# Two helices against a greasy groove: a minibinder for EspC

## The surface and the starting design

The patch of EspC that this binder covers is built from helices and is mostly greasy. Leucines, valines, alanines and a few large aromatic rings make up most of it, with threonines, a serine, a histidine and aspartates scattered among them. The target is the excreted virulence factor EspC from Actinoplanes, a protein whose name links it to type VII secretion.

Target sequence: MPDRGAELGVDLYWLSTVANDDLPSVANVFTDASTNLSSAGASVDALMRRPSAFGGGTSPIFEGWHGLHATTLRFLNDTVDSLEDTSRALNLAIDHYTDTDTEAKRAFDEKTAQLGAATPAPVK

The binder is a 65-residue minibinder made of two helices joined by a loop.

Starting binder sequence: SKEFKEALKEEIEIFRKVKDTMKELMEGMPGAGNNPAFKILKKRSKILEKLLEELEELYDEEEEE

The predicted pose of the binder on its target:
């Protein structure tokens, strides 16, 4: 079986940098955004919960915000999960191809030695 | 209220930063059209743009008093 293993190995190296550097970096941005959003909304949420005994006490705009705020937090968290799942899937594929294609593994290891190993993905 | 308007502004700024970061990563990603990671990021970017539009509309309503 010839033949394209060296090109595959180089492509797998660049994919490993996406899986282990870029995707975790984006996931961290989303995690920070989720934390900041939760913090920014906490006092507003407490205000919205207090006056239910007065017949519902908040404006329709605050109620609209609360729904959108909750949807946004879920979107951010779901996006982190998807990015981390994608990183994990890419690393499994990289391991598969480097385990089964000797030329790909050699080229991958050569790039790693030349350019450095990518940062490992965060633990879940 | 003033607190609500500030919370909307903070959310909008967070969303814009995330959108810009996602765009930069997608532009630098090898094999962008055929990469499953790119497909996930592209789908999530569309959802983020819709949420950002909704937040901007709510912000504009608050400015109109």
């Amino acid at each position: 079986m010839p033949d394209r293993g060296a090109e595959l190995g180089v492509d797998l190296y660049w994919l490993s940098t996406v899986a282990n550097d870029d995707l975790p970096s984006v996931a961290n941005v989303f995690t920070d955004a989720s934390t900041n959003l939760s913090s920014a909304g906490a006092s507003v949420d407490a205000l919205m919960r207090r006056p239910s005994a007065f017949g519902g006490g908040t404006s329709p705009i605050f109620e609209g915000w609360h729904g959108l705020h909750a949807t946004t937090l879920r979107f951010l968290n779901d996006t982190v999960d998807s990015l981390e799942d994608t990183s994990r899937a890419l690393n499994l594929a990289i391991d598969h191809y480097t385990d089964t294609d000797t030329e790909a593994k050699r080229a991958f290891d050569e790039k790693t030695a030349q350019l450095g190993a990518a940062t490992p993905a965060p633990v879940k | 209220s003033k607190e609500f308007k500030e919370a909307l502004k903070e959310e909008i700024e967070i969303f814009r930063k995330v959108k810009d970061t996602m765009k930069e990563l997608m532009e630098g990603m090898p094999g962008a059209g055929n990469n499953p990671a790119f497909k996930i990021l592209k789908k999530r970017s569309k959802i983020l743009e819709k949420l950002l539009e909704e937040l901007e509309e709510l912000y504009d309503e608050e400015e109109e008093e």

Everything said here about structure or binding comes from computation; nothing was measured in a laboratory.

In the starting model, helix 1 of the binder ran from F4, near the target's I61 and W65, to L25, near the target's V26. Helix 2 crossed the target's F75 with I47, L48 and L51, and reached L68 and W65 with L55 and L58. Each round below changed one or more binder residues in the best design so far, called the parent.

## The middle of helix 1: F15 and E11

Round 1 made a single substitution, F15W. F15 sits midway along helix 1, where its ring rested against the target's T72. The change is expected to hurt binding, and the parent stayed as it was. The model did not place W15 firmly enough to read its contacts. Tryptophan is bulkier than phenylalanine, so a shortage of room is a plausible reason.

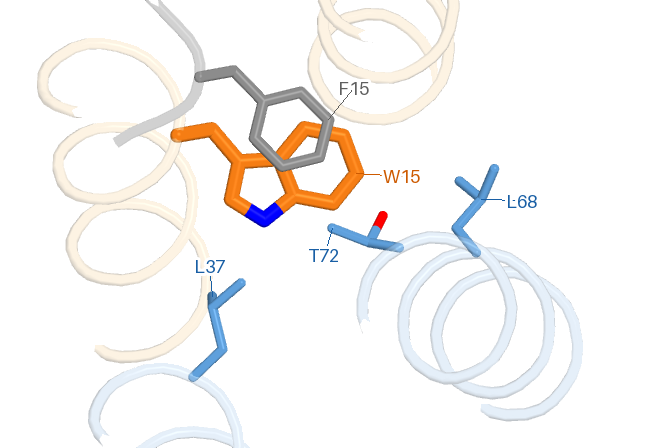
F15W, with the old side chain in gray, the new one in orange and the target's L37, L68 and T72 in blue. The close-ups each come from a single predicted structure, whose polar contacts are dashed; the text counts only contacts that most of the models share.

Round 2 tested E11R, one helical turn earlier. E11 lay against the target's L37 and hydrogen-bonded to the target's W65 and H69. Computed binding went down, and E11 was kept. No reliable position emerged for R11. The substitution swaps a negative charge for a positive one beside a histidine, which can itself carry positive charge, and that probably counts against it.

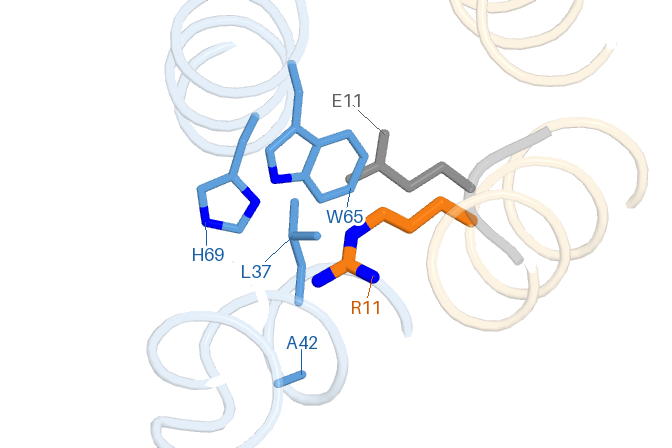
E11R beside the target's L37, A42, W65 and H69.

## Helix 2 and its polar edge

Round 3 combined I40L+E54S+L55E, all in helix 2. I40 touched the target's T86, while E54 and L55 both leaned on the target's L68. Together the three are predicted to be damaging, and none was carried forward. The new side chains had no dependable placement. L55E sets a charge against a greasy leucine, which may have contributed, though the round cannot separate the three.

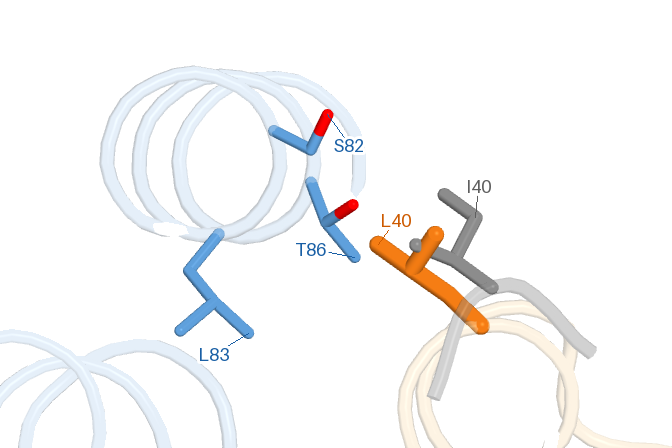
I40L near the target's S82, L83 and T86.

Round 4 joined F4M+E11L+L48E. F4 sat on the target's I61 and W65, E11 made the contacts described above, and L48 covered the target's F75. The trio is expected to hurt, so the parent was unchanged. Its contacts could not be read with any confidence. One likely problem is the charge that L48E brings to an aromatic ring, but the blame may be shared.

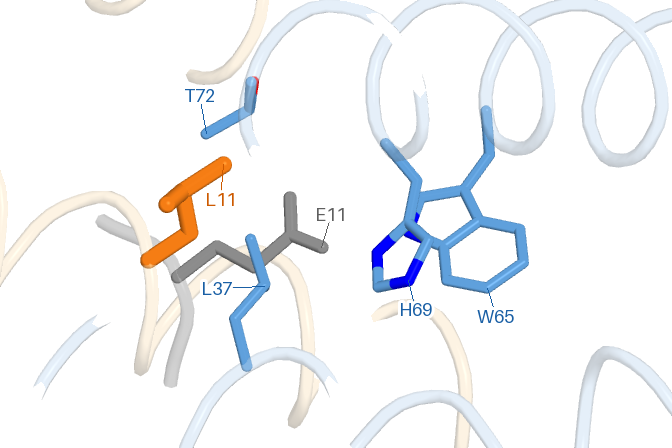
E11L laid onto the parent's pose, with the target's L37, W65, H69 and T72.

Round 5 returned to position 40 with I40D alone, replacing the isoleucine that touched the target's T86. This is predicted to be hugely advantageous, and D40 entered the parent. The aspartate formed a hydrogen bond to the target's S82. A short acidic side chain plausibly suits this polar edge better than a greasy one. Contacts also appeared well away from it, from V18 to the target's L76, T21 to V26 and L25 to L23; the substitution does not obviously explain those.

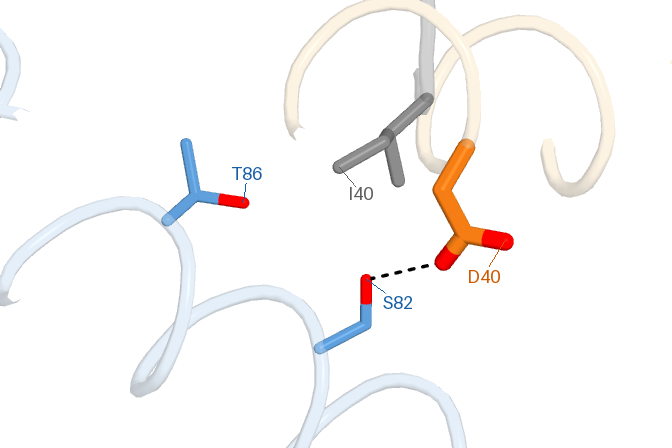
I40D beside the target's S82 and T86.

## The ends of helix 1 and the start of helix 2

Round 6 brought F4V+T21M+L41H. In the new parent, F4 was surrounded by the target's V44, M48, I61, F62 and W65. T21 met the target's V26 and V29, and L41 met S82, L83 and T86. Computed binding went down sharply, and all three substitutions were dropped. The model offered no trustworthy view of the replacements. Valine is much smaller than phenylalanine, so F4V may have left part of that greasy pocket unfilled, although the other two changes could also matter.

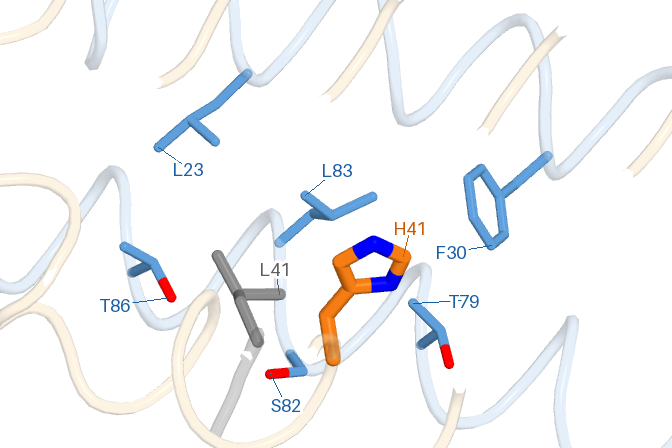
L41H laid onto the parent's pose, with the target's L23, F30, T79, S82, L83 and T86.

Round 7 paired V18M with L51S. V18, in helix 1, touched the target's F30 and L76; L51, in helix 2, covered the target's F75. The pair is predicted to be severely damaging, and the parent kept both original residues. Neither new side chain settled into a clear position. Serine is small and polar, a poor substitute for leucine against an aromatic ring, but V18M may be equally responsible.

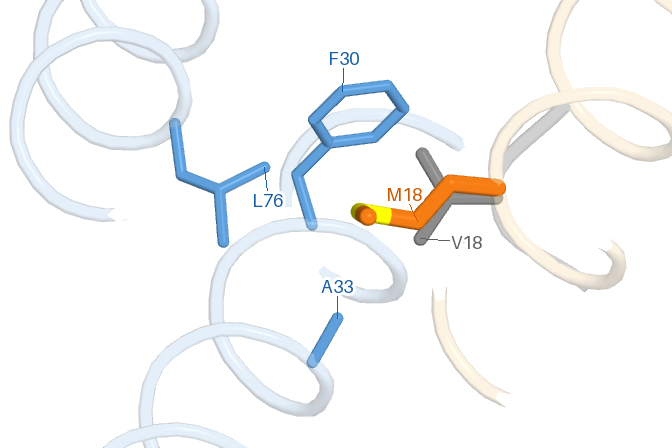
V18M near the target's F30, A33 and L76.

Round 8 combined A7M+A37V. A7, near the start of helix 1, only grazed the target's V44, and A37, at the start of helix 2, only grazed T86. The two together are expected to help, and both joined the parent. M7 now covered the target's A40, G41, V44 and W65, while V37 reached L90. E10 gained a contact with A40, and V18 lost its contact with L76. The likely benefit is extra greasy surface where alanine was too short, with the credit shared between the two.

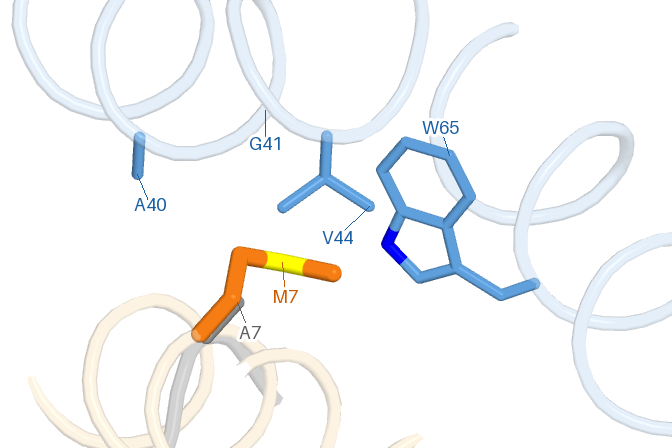
A7M beside the target's A40, G41, V44 and W65.

## E11, the helix 2 core and its far end

Round 9 tried E11Q+E62A. E11 still touched the target's L37 and hydrogen-bonded to W65 and H69; E62, near the end of helix 2, touched I61. Computed binding fell steeply, and the parent stood. Q11 lay against L37 and A40 but made neither hydrogen bond, while A62 kept its contact with I61. Contacts from M7 to G41, E10 to A40 and F38 to V18 also disappeared. Losing the negative charge near H69 is the likelier cause, though the pairing leaves some doubt.

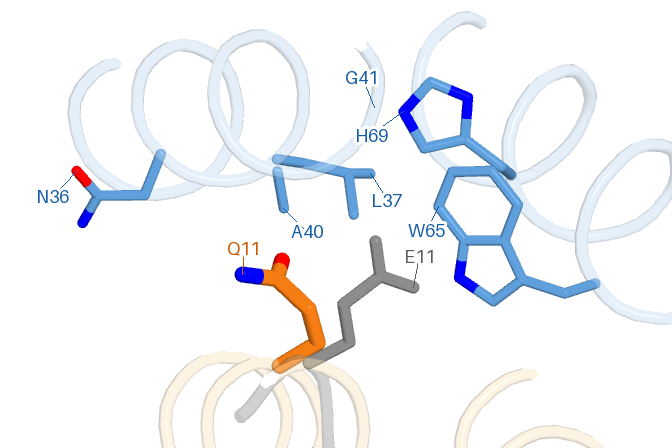
E11Q beside the target's N36, L37, A40, G41, W65 and H69.

Round 10 made T21A+L48I+L55F. T21 touched the target's V26 and V29, L48 touched F75, and L55 touched L68. The set is predicted to be advantageous, and all three substitutions were carried forward. A21 kept only V29, I48 touched F30 as well as F75, and F55 spanned L68 and T72. V18 regained L76, while F38 lost L15. The larger ring at position 55 probably covers more of the target, but no single change can claim the gain.

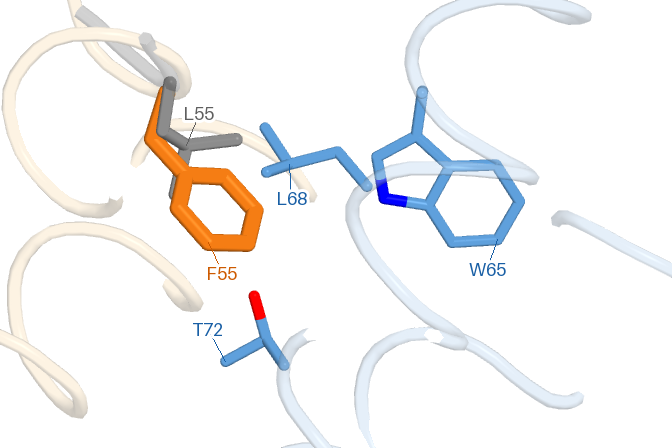
L55F near the target's W65, L68 and T72.

Round 11 put R44M+L51K+E54Q into helix 2. R44 lay along the target's F75, D78, T79 and S82 and hydrogen-bonded to T79. L51 sat on F75, and E54 on L68. The combination is expected to hurt badly, and it was set aside. No usable contacts could be assigned to the new residues. R44M removes a positive charge close to the acidic D78, a plausible loss that cannot be isolated from the other two.

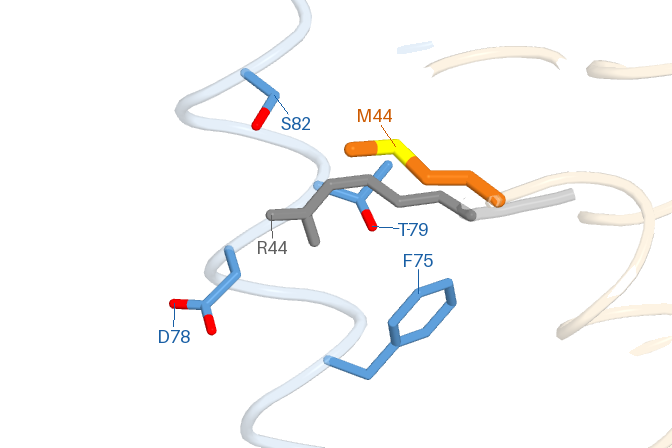
R44M beside the target's F75, D78, T79 and S82.

Round 12 changed only E61Y, near the end of helix 2, where E61 touched the target's I61. The substitution is predicted to be tolerated, with binding about the same, and the parent kept its glutamate. Y61 touched I61 too. That unchanged contact fits the flat result.

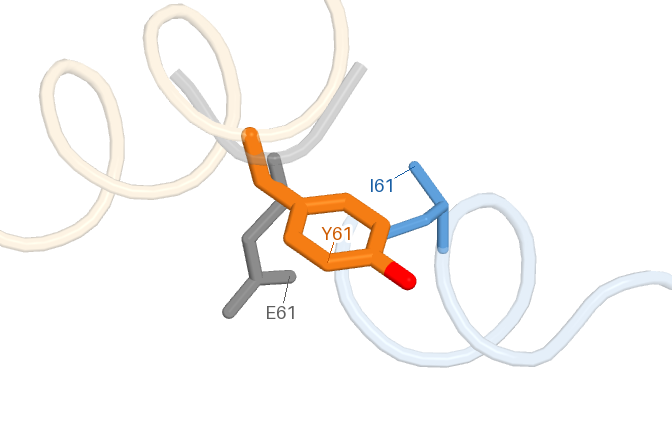
E61Y next to the target's I61.

## Large and small side chains across both helices

Round 13 placed L8W+F15N+V18W in helix 1. L8 touched the target's W65; F15 now met T72, F75 and L76; V18 met F30 and L76. Together they are predicted to be strongly damaging, and the parent was retained. The model could not settle how the new side chains would sit. Asparagine is a polar replacement in a greasy spot, which may be part of the trouble, alongside two much bulkier tryptophans.

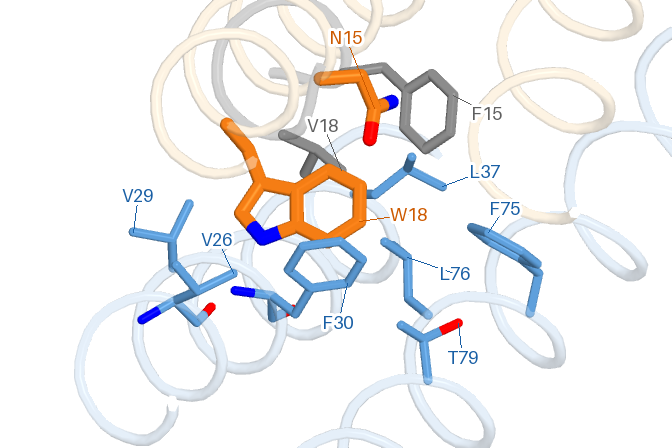
V18W and F15N laid onto the parent's pose, with the target's V26, V29, F30, L37, F75, L76 and T79.

Round 14 joined E11H+I47L+L58W. E11 touched the target's L37 and W65 and hydrogen-bonded to W65 and H69. I47 touched F75, and L58 touched W65. A large drop in binding is expected, so nothing changed in the parent. H11 kept L37 and W65 without the hydrogen bonds, and L47 stayed on F75. W58 spread over I61, G64, W65 and L68, yet M7 lost W65, E10 lost A40 and E54 lost L68. Giving up the acidic group at position 11 is a likely factor, though not an isolated one.

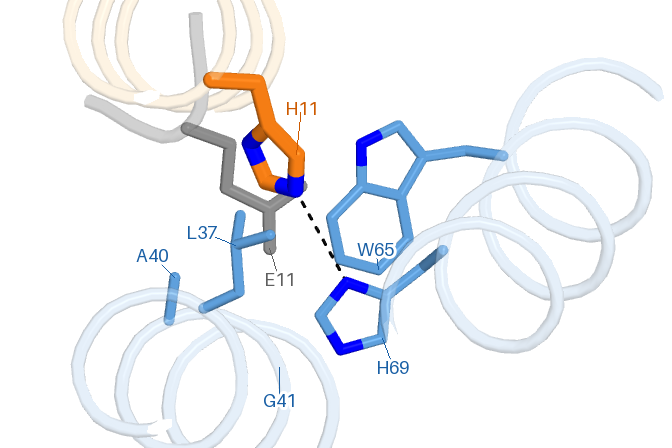
E11H beside the target's L37, A40, G41, W65 and H69.

Round 15 tested E11Q+L58I, starting from the same E11 contacts and the same touch of L58 on the target's W65. Computed binding again went down by a wide margin, and the parent remained. Q11 kept a hydrogen bond to W65 but lost the one to H69, and moved from L37 to A40. I58 still touched W65. L51 gained T72 and F55 gained W65, while L8 lost W65, E10 lost A40 and I14 lost L37. An uncharged side chain may simply suit H69 less well, but L58I could have contributed.

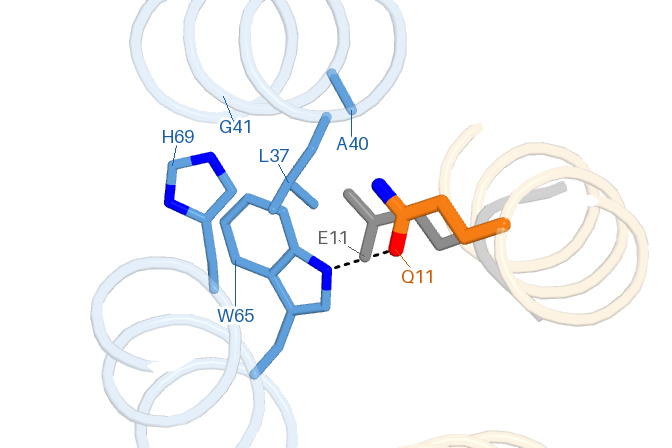
E11Q beside the target's L37, A40, G41, W65 and H69.

Round 16 combined M7A+D40E+L58A. M7 covered the target's A40, V44 and W65, D40 hydrogen-bonded to S82, and L58 touched W65. The trio is predicted to be heavily damaging, and the parent kept all three residues. Contacts for the replacements were too uncertain to describe. Two alanines offer far less greasy surface around W65, a reasonable partial explanation, with D40E also in play.

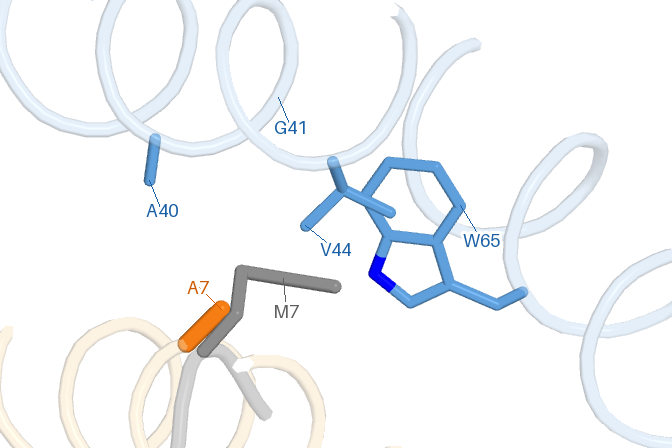
M7A near the target's A40, G41, V44 and W65.

## The loop end of the interface

Round 17 made A21K+L25M+M29F. A21 touched the target's V29, L25 touched D22, L23 and V26, and M29, in the loop, touched V18. The set is expected to hurt, and it was not adopted. K21 hydrogen-bonded to the target's S25 and also met V26 and V29. M25 kept L23 and V26 but not D22, and F29 stayed on V18. F38 and L41 both lost T86. These mixed contacts do not clearly explain the decline.

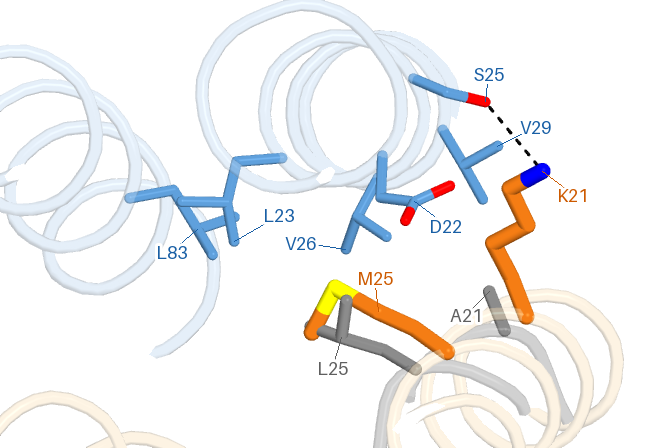
L25M and A21K beside the target's D22, L23, S25, V26, V29 and L83.

Round 18 combined F15I+L25F+L41S. F15 touched the target's T72, F75 and L76; L25 touched D22, L23 and V26; L41 touched S82, L83 and T86. Predicted binding was about level, and the parent was left unchanged. I15 kept only T72, F25 added V18 to its neighbors, and S41 held no lasting contact. L51 gained T72, but F38 lost T86 and L90, and D40 lost its hydrogen bond to S82. So many losses would suggest a decline, and the contacts do not show what made up for them.

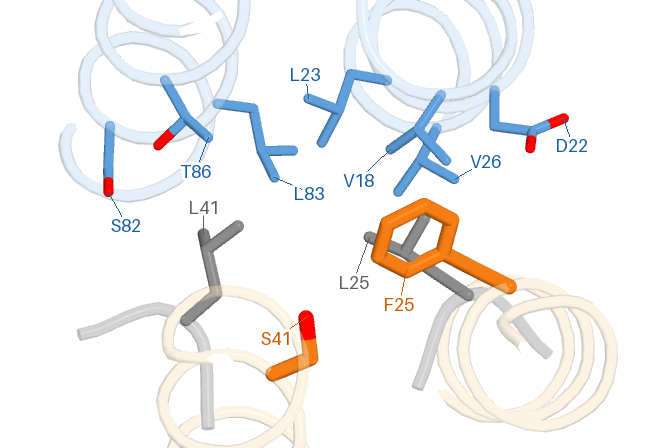
L25F and L41S beside the target's V18, D22, L23, V26, S82, L83 and T86.

## The best design and what this surface favors

The best design overall was the parent set in round 10. It carries A7M+T21A+A37V+I40D+L48I+L55F, and its predicted binding is far better than that of the start.

Final binder sequence: SKEFKEMLKEEIEIFRKVKDAMKELMEGMPGAGNNPVFKDLKKRSKIIEKLLEEFEELYDEEEEE

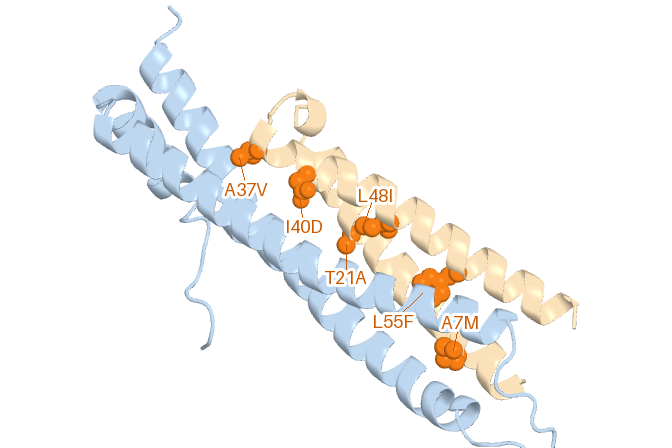
The whole final complex, with the target in pale blue, the binder in pale orange and the side chains that differ from the start as orange spheres.

The predictions favor a binder that matches this groove with greasy side chains of fitted size and places a few charges precisely. Position 11 calls for glutamate, beside the target's W65 and H69. Arginine alone was predicted to be worse there, and leucine, glutamine and histidine appeared only in losing combinations. Position 40 favors aspartate near S82, the clearest single gain; glutamate there was tried only within a losing set. Arginine at 44, near D78, also looks worth keeping, on less certain evidence.

Among the greasy positions, the predictions favor phenylalanine at 4, methionine at 7, valine at 18 and leucine at 51 and 58. Alternatives at each came out worse, always in company with other changes. Valine at 37, isoleucine at 48 and phenylalanine at 55 arrived in winning combinations, as did a small alanine at 21. At 15, phenylalanine is preferred to tryptophan, while isoleucine passed in a neutral set.

Some places seem more forgiving. Tyrosine was tolerated at 61, and phenylalanine at 25 and serine at 41 belonged to that same neutral set. The predictions advise against removing the acid at 11, putting charge or small polar groups against F75, and trimming the side chains around W65. They also caution against counting contacts alone: tryptophan at 58 touched more of the target, yet its combination was predicted to bind far less well.